# Mutating a nanobody against a Vulcanimicrobiota cytoplasmic protein

The target was a cytoplasmic protein from a Vulcanimicrobiota bacterium, possibly a single domain of it: MSVRFVSEPLLAAGAEYVTSPALSQGEPLLPRRFRWRNEELTIAEVTSTRRSTKDDRGDEYLAKHWYEVRLADGRDALIYFDRKVKRGVPRWWLYSIRSAD

The starting nanobody, numbered sequentially rather than by an antibody scheme, was: QVQLQESGGGLVQAGDSLRLSCAASGRIFSVISMGWFRQAPGKEREFVAGIYWNSGRTHYADFVKGRFTISRDNVKNTVYLQMNSLKPEDTAVYYCAAETLRSFRGGRGGYAYWGQGTQVTVSS

Structure prediction before any mutation:
Amino acid sequence: MSVRFVSEPLLAAGAEYVTSPALSQGEPLLPRRFRWRNEELTIAEVTSTRRSTKDDRGDEYLAKHWYEVRLADGRDALIYFDRKVKRGVPRWWLYSIRSAD
Amino acid sequence: QVQLQESGGGLVQAGDSLRLSCAASGRIFSVISMGWFRQAPGKEREFVAGIYWNSGRTHYADFVKGRFTISRDNVKNTVYLQMNSLKPEDTAVYYCAAETLRSFRGGRGGYAYWGQGTQVTVSS
């Protein structure tokens, strides 16, 4: 099973947003589709979410909203939204992506 | 969901170096950080070092004082603990541990996956 840890920007593709019981009020709207490198990632399911938390060991995960997702092609991905970036800087990021099996 | 396998423990003399390895497998795409803990007989398990998986940012317990270095290999999905200038008080079972997105929390309470441990013995 192949996993890639990338931490690279995602660009929202289109204007459709995910509707899911896993998404809570106050979350940023999660785009249904993203462009990553030369591919389009389409979200089929949100399997879990996590808001950022303060961590006394550092601030690596502060101000981030995390999403575990199943993609339409069967891959799994971990995506985050970075609340603390300046305007004009990408806010959506791909943390990791796992090949389908 | 995450399996951890330590290796590299053994018997060494004070002043020697030793490198521990921990291979991660299973549903690792949600691993956020990994770390090393140790437990000497009759003592509580204590944090040694941790690393955030993607950024590579590290944290160390004060007693390490620059003697140990944690690192990772994203291709092999392995975390390492390089231990230099070993002292008899470093004798312990060393455990690899992982935090995932679902288990992560403040402090050190989010390490939900553990290896079986590897014995390090430092003779004087």
């Amino acid at each position: 099973m192949s996993v890639r840890f990338v931490s690279e920007p995602l660009l929202a593709a289109g204007a459709e947003y995910v509707t899911s019981p896993a998404l809570s009020q106050g979350e940023p709207l999660l785009p249904r589709r993203f462009r990553w490198r030369n591919e389009e990632l389409t979200i089929a399911e949100v399997t879990s979410t996590r808001r950022s938390t303060k961590d006394d060991r550092g601030d690596e995960y502060l101000a981030k909203h995390w999403y575990e997702v199943r993609l339409a092609d069967g891959r799994d991905a971990l995506i985050y939204f970075d609340r603390k970036v300046k305007r004009g800087v990408p806010r959506w990021w791909l943390y990791s992506i796992r090949s389908a099996d | 969901q995450v399996q951890l396998q330590e290796s590299g423990g053994g018997l060494v003399q004070a002043g020697d170096s030793l490198r521990l390895s921990c291979a991660a497998s299973g549903r690792i795409f949600s691993v956020i950080s990994m770390g090393w803990f140790r437990q000497a007989p009759g003592k509580e398990r204590e944090f040694v070092a941790g690393i955030y998986w993607n950024s590579g940012r590290t944290h160390y317990a004060d007693f390490v004082k620059g003697r140990f270095t944690i690192s990772r290999d994203n291709v092999k999905n392995t975390v390492y603990l390089q231990m230099n200038s070993l002292k008899p008080e470093d004798t312990a079972v060393y455990y690899c541990a992982a935090e995932t997105l679902r288990s992560f929390r403040g402090g050190r309470g989010g390490y939900a996956y553990w290896g079986q441990g590897t014995q390090v013995t430092v003779s004087s």

All structures and binding outcomes here were predicted by computation, and none was measured in an assay.

1. The first variant was N54R+H59Y+L101E. Binder Asn54 had hydrogen-bonded to target Ser7 and the Tyr95 backbone, binder Leu101 had rested on target Arg50, Trp66 and Leu78, and binder His59 had no steady contact. The combination was predicted to be strongly deleterious, so the starting design remained the reference, the best design so far. The variant could not be placed reliably on the target. Plausibly, arginine was too long for its site, or glutamate was ill suited to a largely nonpolar patch.

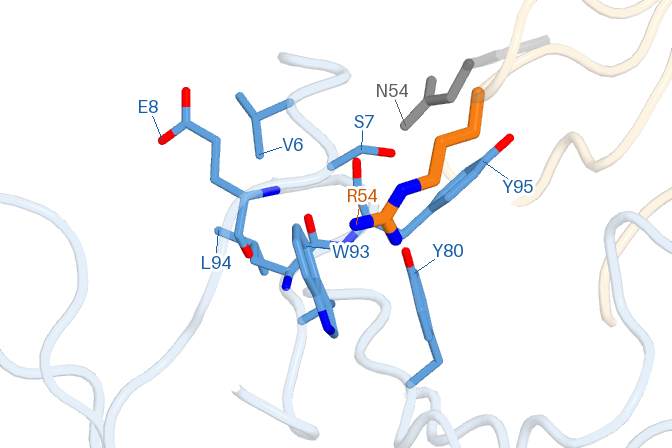
N54R, laid onto the earlier pose, is shown with the old side chain gray, the new one orange and target residues, including Ser7, Tyr80 and Tyr95, blue. These views use one predicted model apiece and draw its polar contacts as dashes; some don't hold up in repeat predictions, and the text doesn't count them.

2. Next came W53L+T100D+F104Y. Binder Trp53 had touched target Phe5, binder Thr100 had no steady partner, and binder Phe104 had lain against target Asp55, Arg57 and Tyr61. The modelled interaction got stronger, and all three mutations entered the reference. Binder Leu53 still met target Phe5, while binder Asp100 made no lasting contact. Binder Tyr104 settled against target Asp59, Tyr61 and Leu62, hydrogen-bonding to the aspartate. The added hydroxyl offered an attractive explanation, although it was not tested alone.

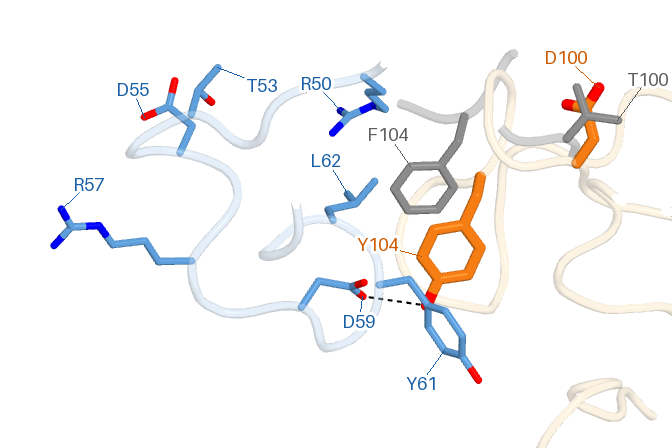
F104Y+T100D is shown with target residues including Arg50, Asp59, Tyr61 and Leu62.

3. I28G+Y104M+G106Y replaced that tyrosine, together with binder Ile28, which had touched target Val3, and binder Gly106, which had grazed target Asp59. The modelled interaction got much weaker. In a shifted pose, binder Gly28 hardly reached the target, binder Met104 made only a backbone hydrogen bond to target Arg50, and binder Tyr106 met target Lys54 and Asp56. The new ring probably could not compensate for the side-chain contacts lost at the other two positions.

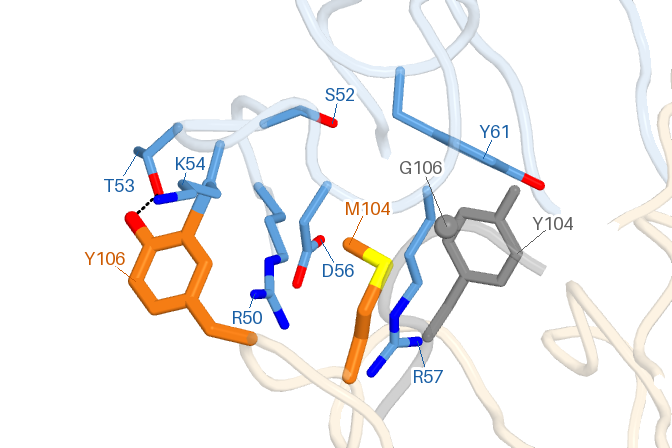
Y104M+G106Y is shown with target residues including Arg50, Lys54, Asp56 and Tyr61.

4. In I28W+Y52M+L101W, the outgoing residues had touched, respectively, target Val3, target Tyr61, and target Arg50 and Trp66. This variant was predicted to be deleterious. Yet binder Trp28 added target Phe5, binder Met52 kept target Tyr61, and binder Trp101 spread across the target's strands and hydrogen-bonded to its Glu68. Binder Asn54 did lose a hydrogen bond to target Tyr61, so the bulky rings may have gained contact at the expense of fit elsewhere.

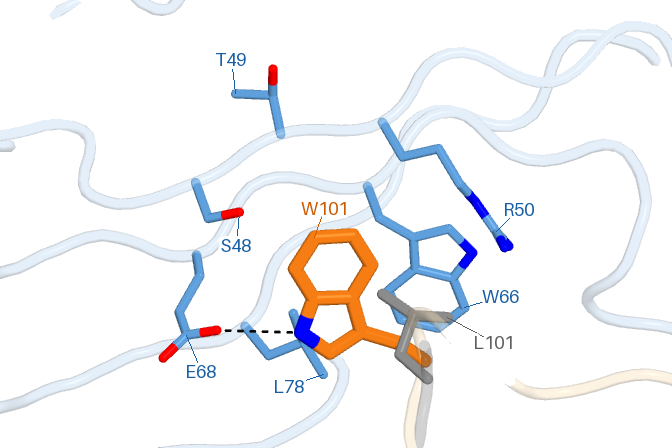
L101W is shown with target Ser48, Thr49, Arg50, Trp66, Glu68 and Leu78.

5. R27W+I28V+G106A changed binder Arg27, which had formed a salt bridge with target Glu68, and the residues beside target Val3 and Asp59. The result was a far weaker modelled interaction. Binder Trp27 leaned on target Arg98, and the new valine and alanine only brushed the surface. Binder Tyr104 also lost its hold on target Asp59. Giving up both the charge pair and that hydrogen bond was a likely cost.

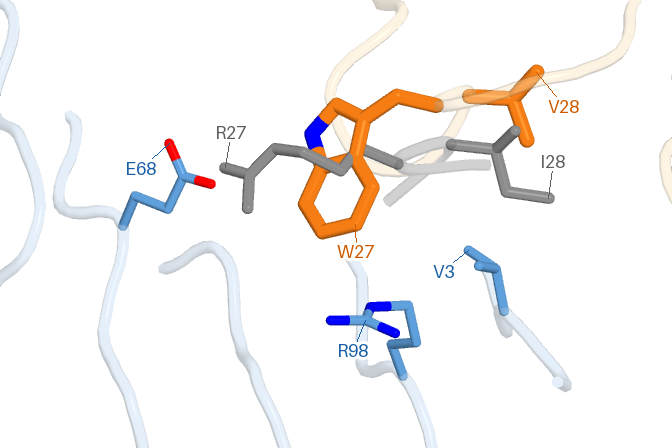
R27W+I28V is shown with target Val3, Glu68 and Arg98.

6. N54D was made alone. Binder Asn54 had hydrogen-bonded to target Ser7 and Tyr61 and lain against target Tyr95. The mutation was predicted to be beneficial and was carried forward. Aspartate kept the same partners, and binder Ile32 gained a backbone hydrogen bond to target Tyr95. A carboxylate has nearly the shape of an amide and can accept stronger hydrogen bonds, which may have suited the two target hydroxyls.

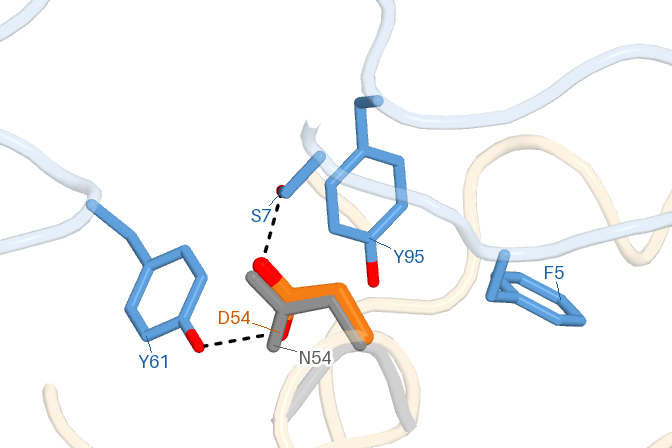
N54D is shown with target Phe5, Ser7, Tyr61 and Tyr95.

7. S103T added a methyl group to binder Ser103, which had no steady contact with the target. The modelled interaction got weaker. Threonine found no partner either, so local contacts did not explain the result. Farther away, binder Asp54 lost its hydrogen bond to target Ser7 and approached the like charge of target Glu60, while binder Ile32 let go of target Tyr95. The branched side chain may have acted indirectly, through the shape of CDR3.

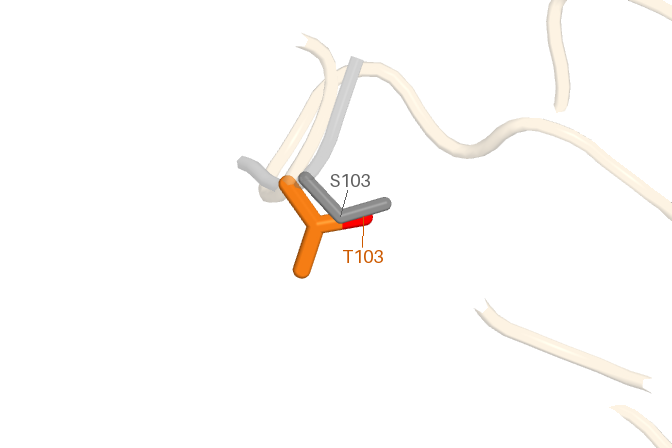
S103T is shown with no target residue near enough to draw.

8. R27N+I28M+D54L altered the binder's salt-bridge partner for target Glu68, its contact with target Val3, and its hydrogen-bond acceptor for target Ser7 and Tyr61. Together the mutations were predicted to be deleterious. Binder Asn27 hydrogen-bonded to target Arg98, and binder Met28 moved to target Phe5. Binder Leu54 sat among target Tyr61, Tyr80 and Tyr95 but could hydrogen-bond only through its backbone. These contacts apparently did not repay the loss of the charged side chains.

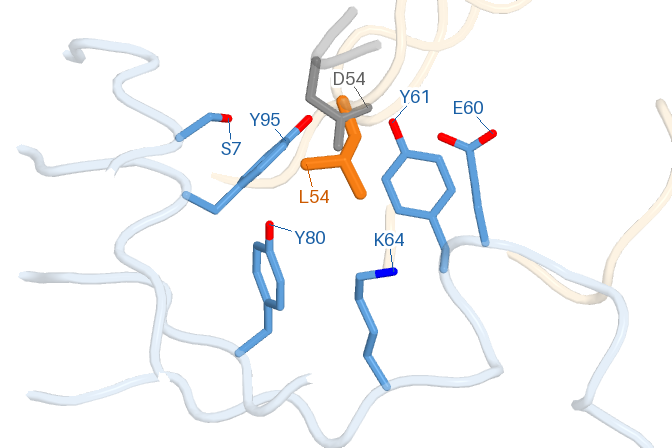
D54L is shown with target residues including Ser7, Tyr61, Tyr80 and Tyr95, with the old binder laid onto the new pose.

9. Before G26D+Y52W+R57D, binder Gly26 had no steady contact, binder Tyr52 had rested on target Tyr61, and binder Arg57 had paired with target Glu60. The modelled interaction became much weaker. The pose moved, with binder Trp52 against target Asp55 and the target's own Arg57, and binder Asp26 still unengaged. Binder Asp57 lay close to target Asp59, suggesting that the charge reversal had turned attraction to this acidic loop into repulsion.

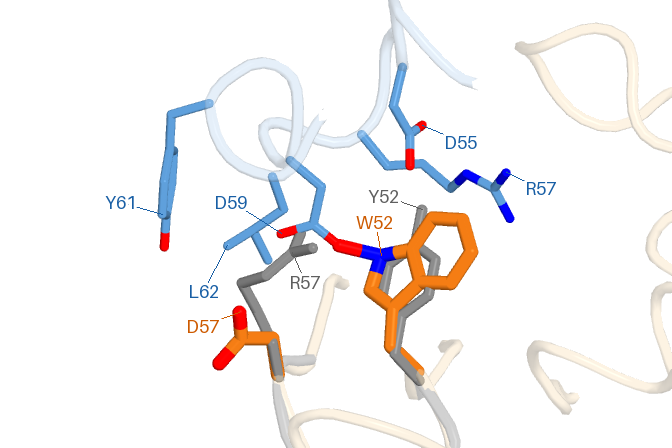
Y52W+R57D is shown with target residues including Asp55, Arg57, Asp59 and Tyr61, with the old binder laid onto the new pose.

10. I28T+Y52F+D54A involved the binder residues lying against target Val3 and Tyr61, and the aspartate bonded to target Ser7 and Tyr61. A strongly deleterious effect was predicted. Binder Phe52 preserved the contact with target Tyr61, but binder Thr28 only skimmed the surface, and binder Ala54 retained just target Tyr95. The missing hydrogen bonds were a likely cause, though the other mutations could have contributed.

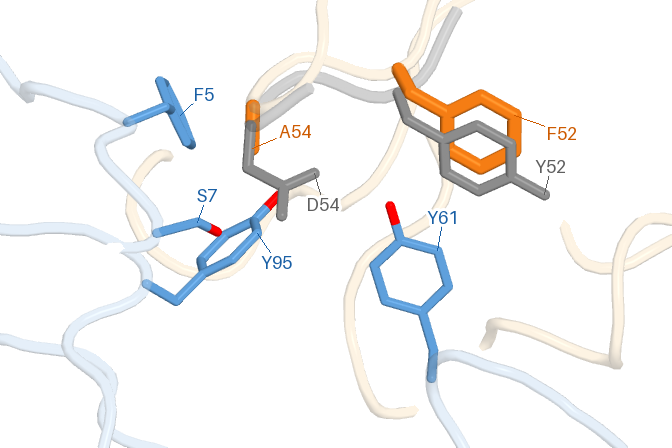
D54A+Y52F is shown with target Phe5, Ser7, Tyr61 and Tyr95.

11. D54N+L101P+Y104F restored two starting residues and put proline in CDR3. Binder Asp54 had bonded to target Ser7 and Tyr61, binder Leu101 had touched target Arg50 and Trp66, and binder Tyr104 had bonded to target Asp59. The modelled interaction got far weaker. The pose shifted, and although proline kept leucine's neighbors, the hydrogen bonds to target Tyr61 and Asp59 disappeared. Their loss may have mattered, as may proline's constraint on the loop.

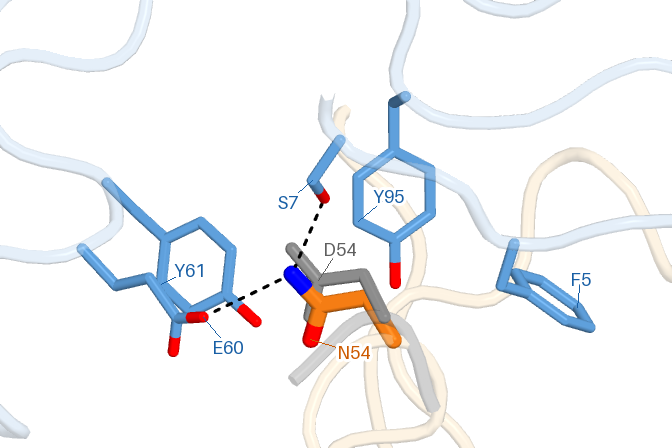
D54N is shown with target Phe5, Ser7, Glu60, Tyr61 and Tyr95.

12. F29D+L53Y+L101A followed. Binder Phe29 had nestled among target Val3, Glu68, Asp76 and Ala77, with a backbone hydrogen bond to target Ser96. The two leucines had covered target Phe5, Arg50 and Trp66. The variant was predicted to be highly deleterious, and no dependable pose emerged. Exchanging an aromatic ring for a negative charge beside two target acids was probably costly, and alanine may have left its site underfilled.

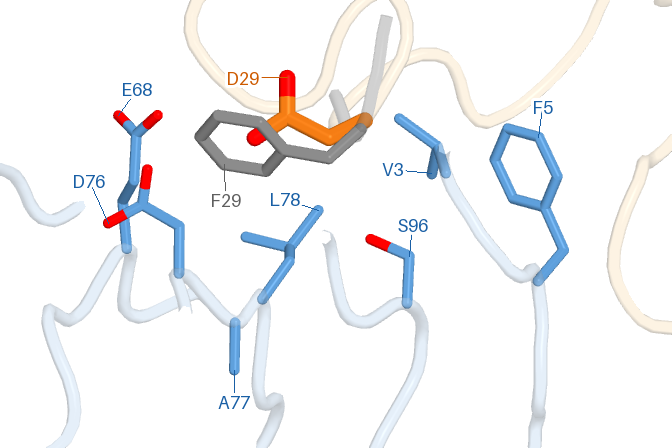
F29D is shown with target residues including Val3, Glu68, Asp76 and Ala77.

13. Y52G+L53F+D54N changed consecutive CDR2 residues that had together engaged target Phe5, Ser7, Tyr61 and Tyr95. Here the modelled interaction weakened greatly. Binder Phe53 reached target Phe5 and Tyr95, and binder Asn54 bonded to target Ser7 and Tyr80. However, binder Gly52 scarcely met target Tyr61, and binder Arg57 lost its salt bridge to target Glu60. Removing the tyrosine ring may have let the loop settle less favorably.

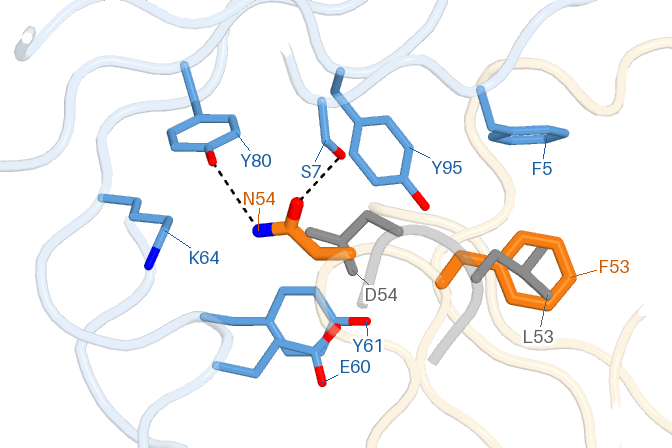
D54N+L53F is shown with target residues including Phe5, Ser7, Tyr80 and Tyr95, with the old binder laid onto the new pose.

14. I28L exchanged binder Ile28, which had touched target Val3, for its isomer. The mutation was predicted to be neutral, and the reference stayed as it was. Leucine made the same contact, so the site apparently accepted either shape. Elsewhere, binder Leu101 and Tyr104 gained backbone hydrogen bonds to target Arg50, while binder Arg102 lost its bond to target Ser48.

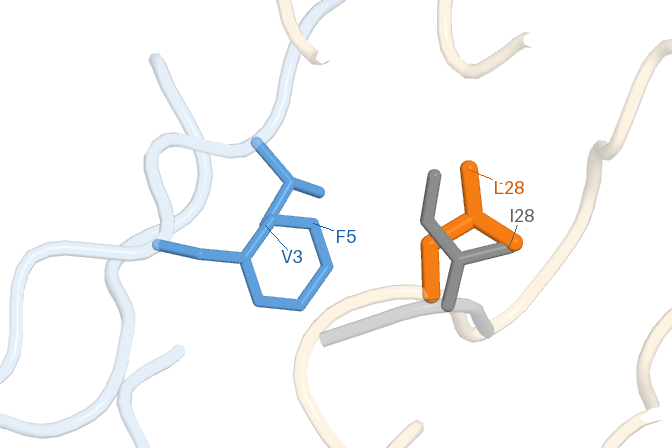
I28L is shown with target Val3 and Phe5.

15. I28L+E99Q+L101V combined that exchange with mutations of binder Glu99, which had no steady contact in the reference, and binder Leu101, which had touched target Arg50 and Trp66. The modelled interaction got stronger, and this variant became the reference. Binder Val101 lay against target Trp66, Glu68 and Leu78, with a backbone hydrogen bond to target Arg50, and binder framework residue Asn74 reached target Phe5. Since I28L alone had been neutral, the gain probably involved the other mutations. Valine may have fitted more snugly, or removing a charge may have helped indirectly, although binder Gln99 had no steady partner.

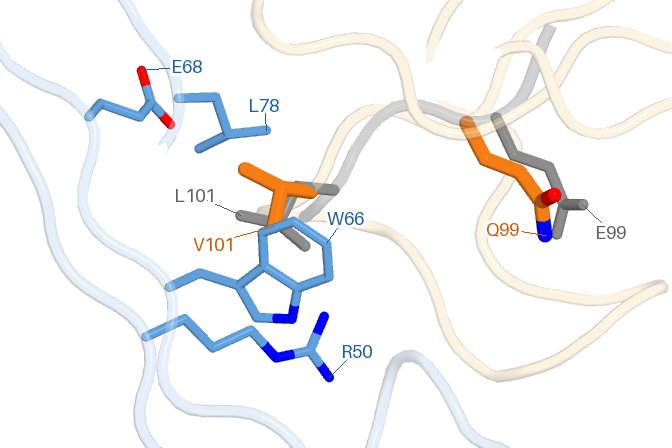
L101V+E99Q is shown with target Arg50, Trp66, Glu68 and Leu78.

16. R27S+R57W+Y104R replaced the binder arginines paired with target Glu68 and Glu60, and the tyrosine lying against target Asp59, Tyr61 and Leu62. It was predicted to be strongly deleterious. Binder Ser27 hydrogen-bonded to target Arg98, but neither of the other new residues held a steady contact. Losing both salt bridges along with the aromatic contact probably accounted for the drop.

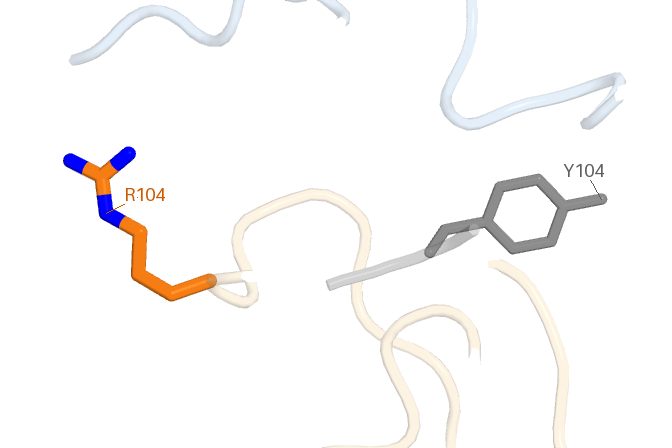
Y104R is shown with the old binder laid onto the new pose and no target residue near enough to draw.

The best design overall was variant 15, carrying I28L+W53L+N54D+E99Q+T100D+L101V+F104Y. Its interface was confidently predicted, and its modelled interaction was far stronger than that of the starting nanobody.

Its sequence was: QVQLQESGGGLVQAGDSLRLSCAASGRLFSVISMGWFRQAPGKEREFVAGIYLDSGRTHYADFVKGRFTISRDNVKNTVYLQMNSLKPEDTAVYYCAAQDVRSYRGGRGGYAYWGQGTQVTVSS

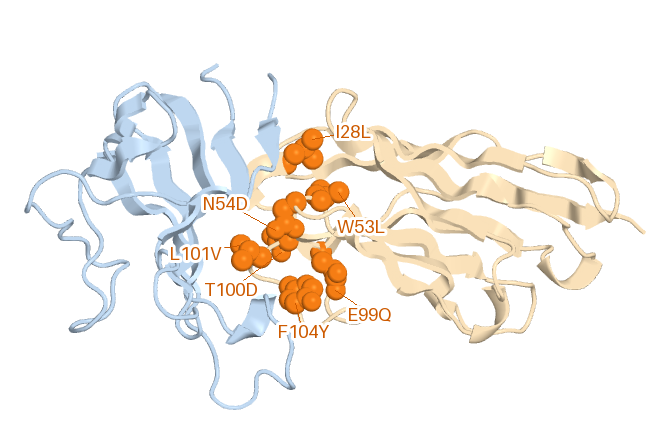
The whole final complex is shown with the target pale blue, the binder pale orange and the side chains that differ from the start as orange spheres.

In the binder's CDR1, the predictions favored Arg27 opposite target Glu68, leucine or isoleucine at position 28 against target Val3, and an aromatic Phe29 beside target Asp76 and Ala77. Binder Val31 and Ile32 made backbone hydrogen bonds to target Tyr95 but were never varied.

In CDR2, they favored Tyr52 against target Tyr61, Leu53 against target Phe5, and a positive Arg57 facing target Glu60. Binder Asp54, a short acceptor for the hydroxyls of target Ser7 and Tyr61, was the only gain isolated by a single mutation. In CDR3, they favored a compact nonpolar Val101 over target Trp66 and Leu78, and Tyr104, offering a ring and a hydroxyl to the target's Asp59 to Leu62 stretch. Binder Arg102, also never varied, paired with target Glu68.

The predictions disfavored threonine at binder position 103. With less certainty, because the mutations came in groups, they also argued against removing the salt-bridging arginines, placing acids at binder positions 29, 57 or 101, giving up the side-chain hydrogen bonds at 54 and 104, and enlarging 28 and 101 to tryptophan. Overall, they favored matched charge, hydrogen bonding and size over added bulk.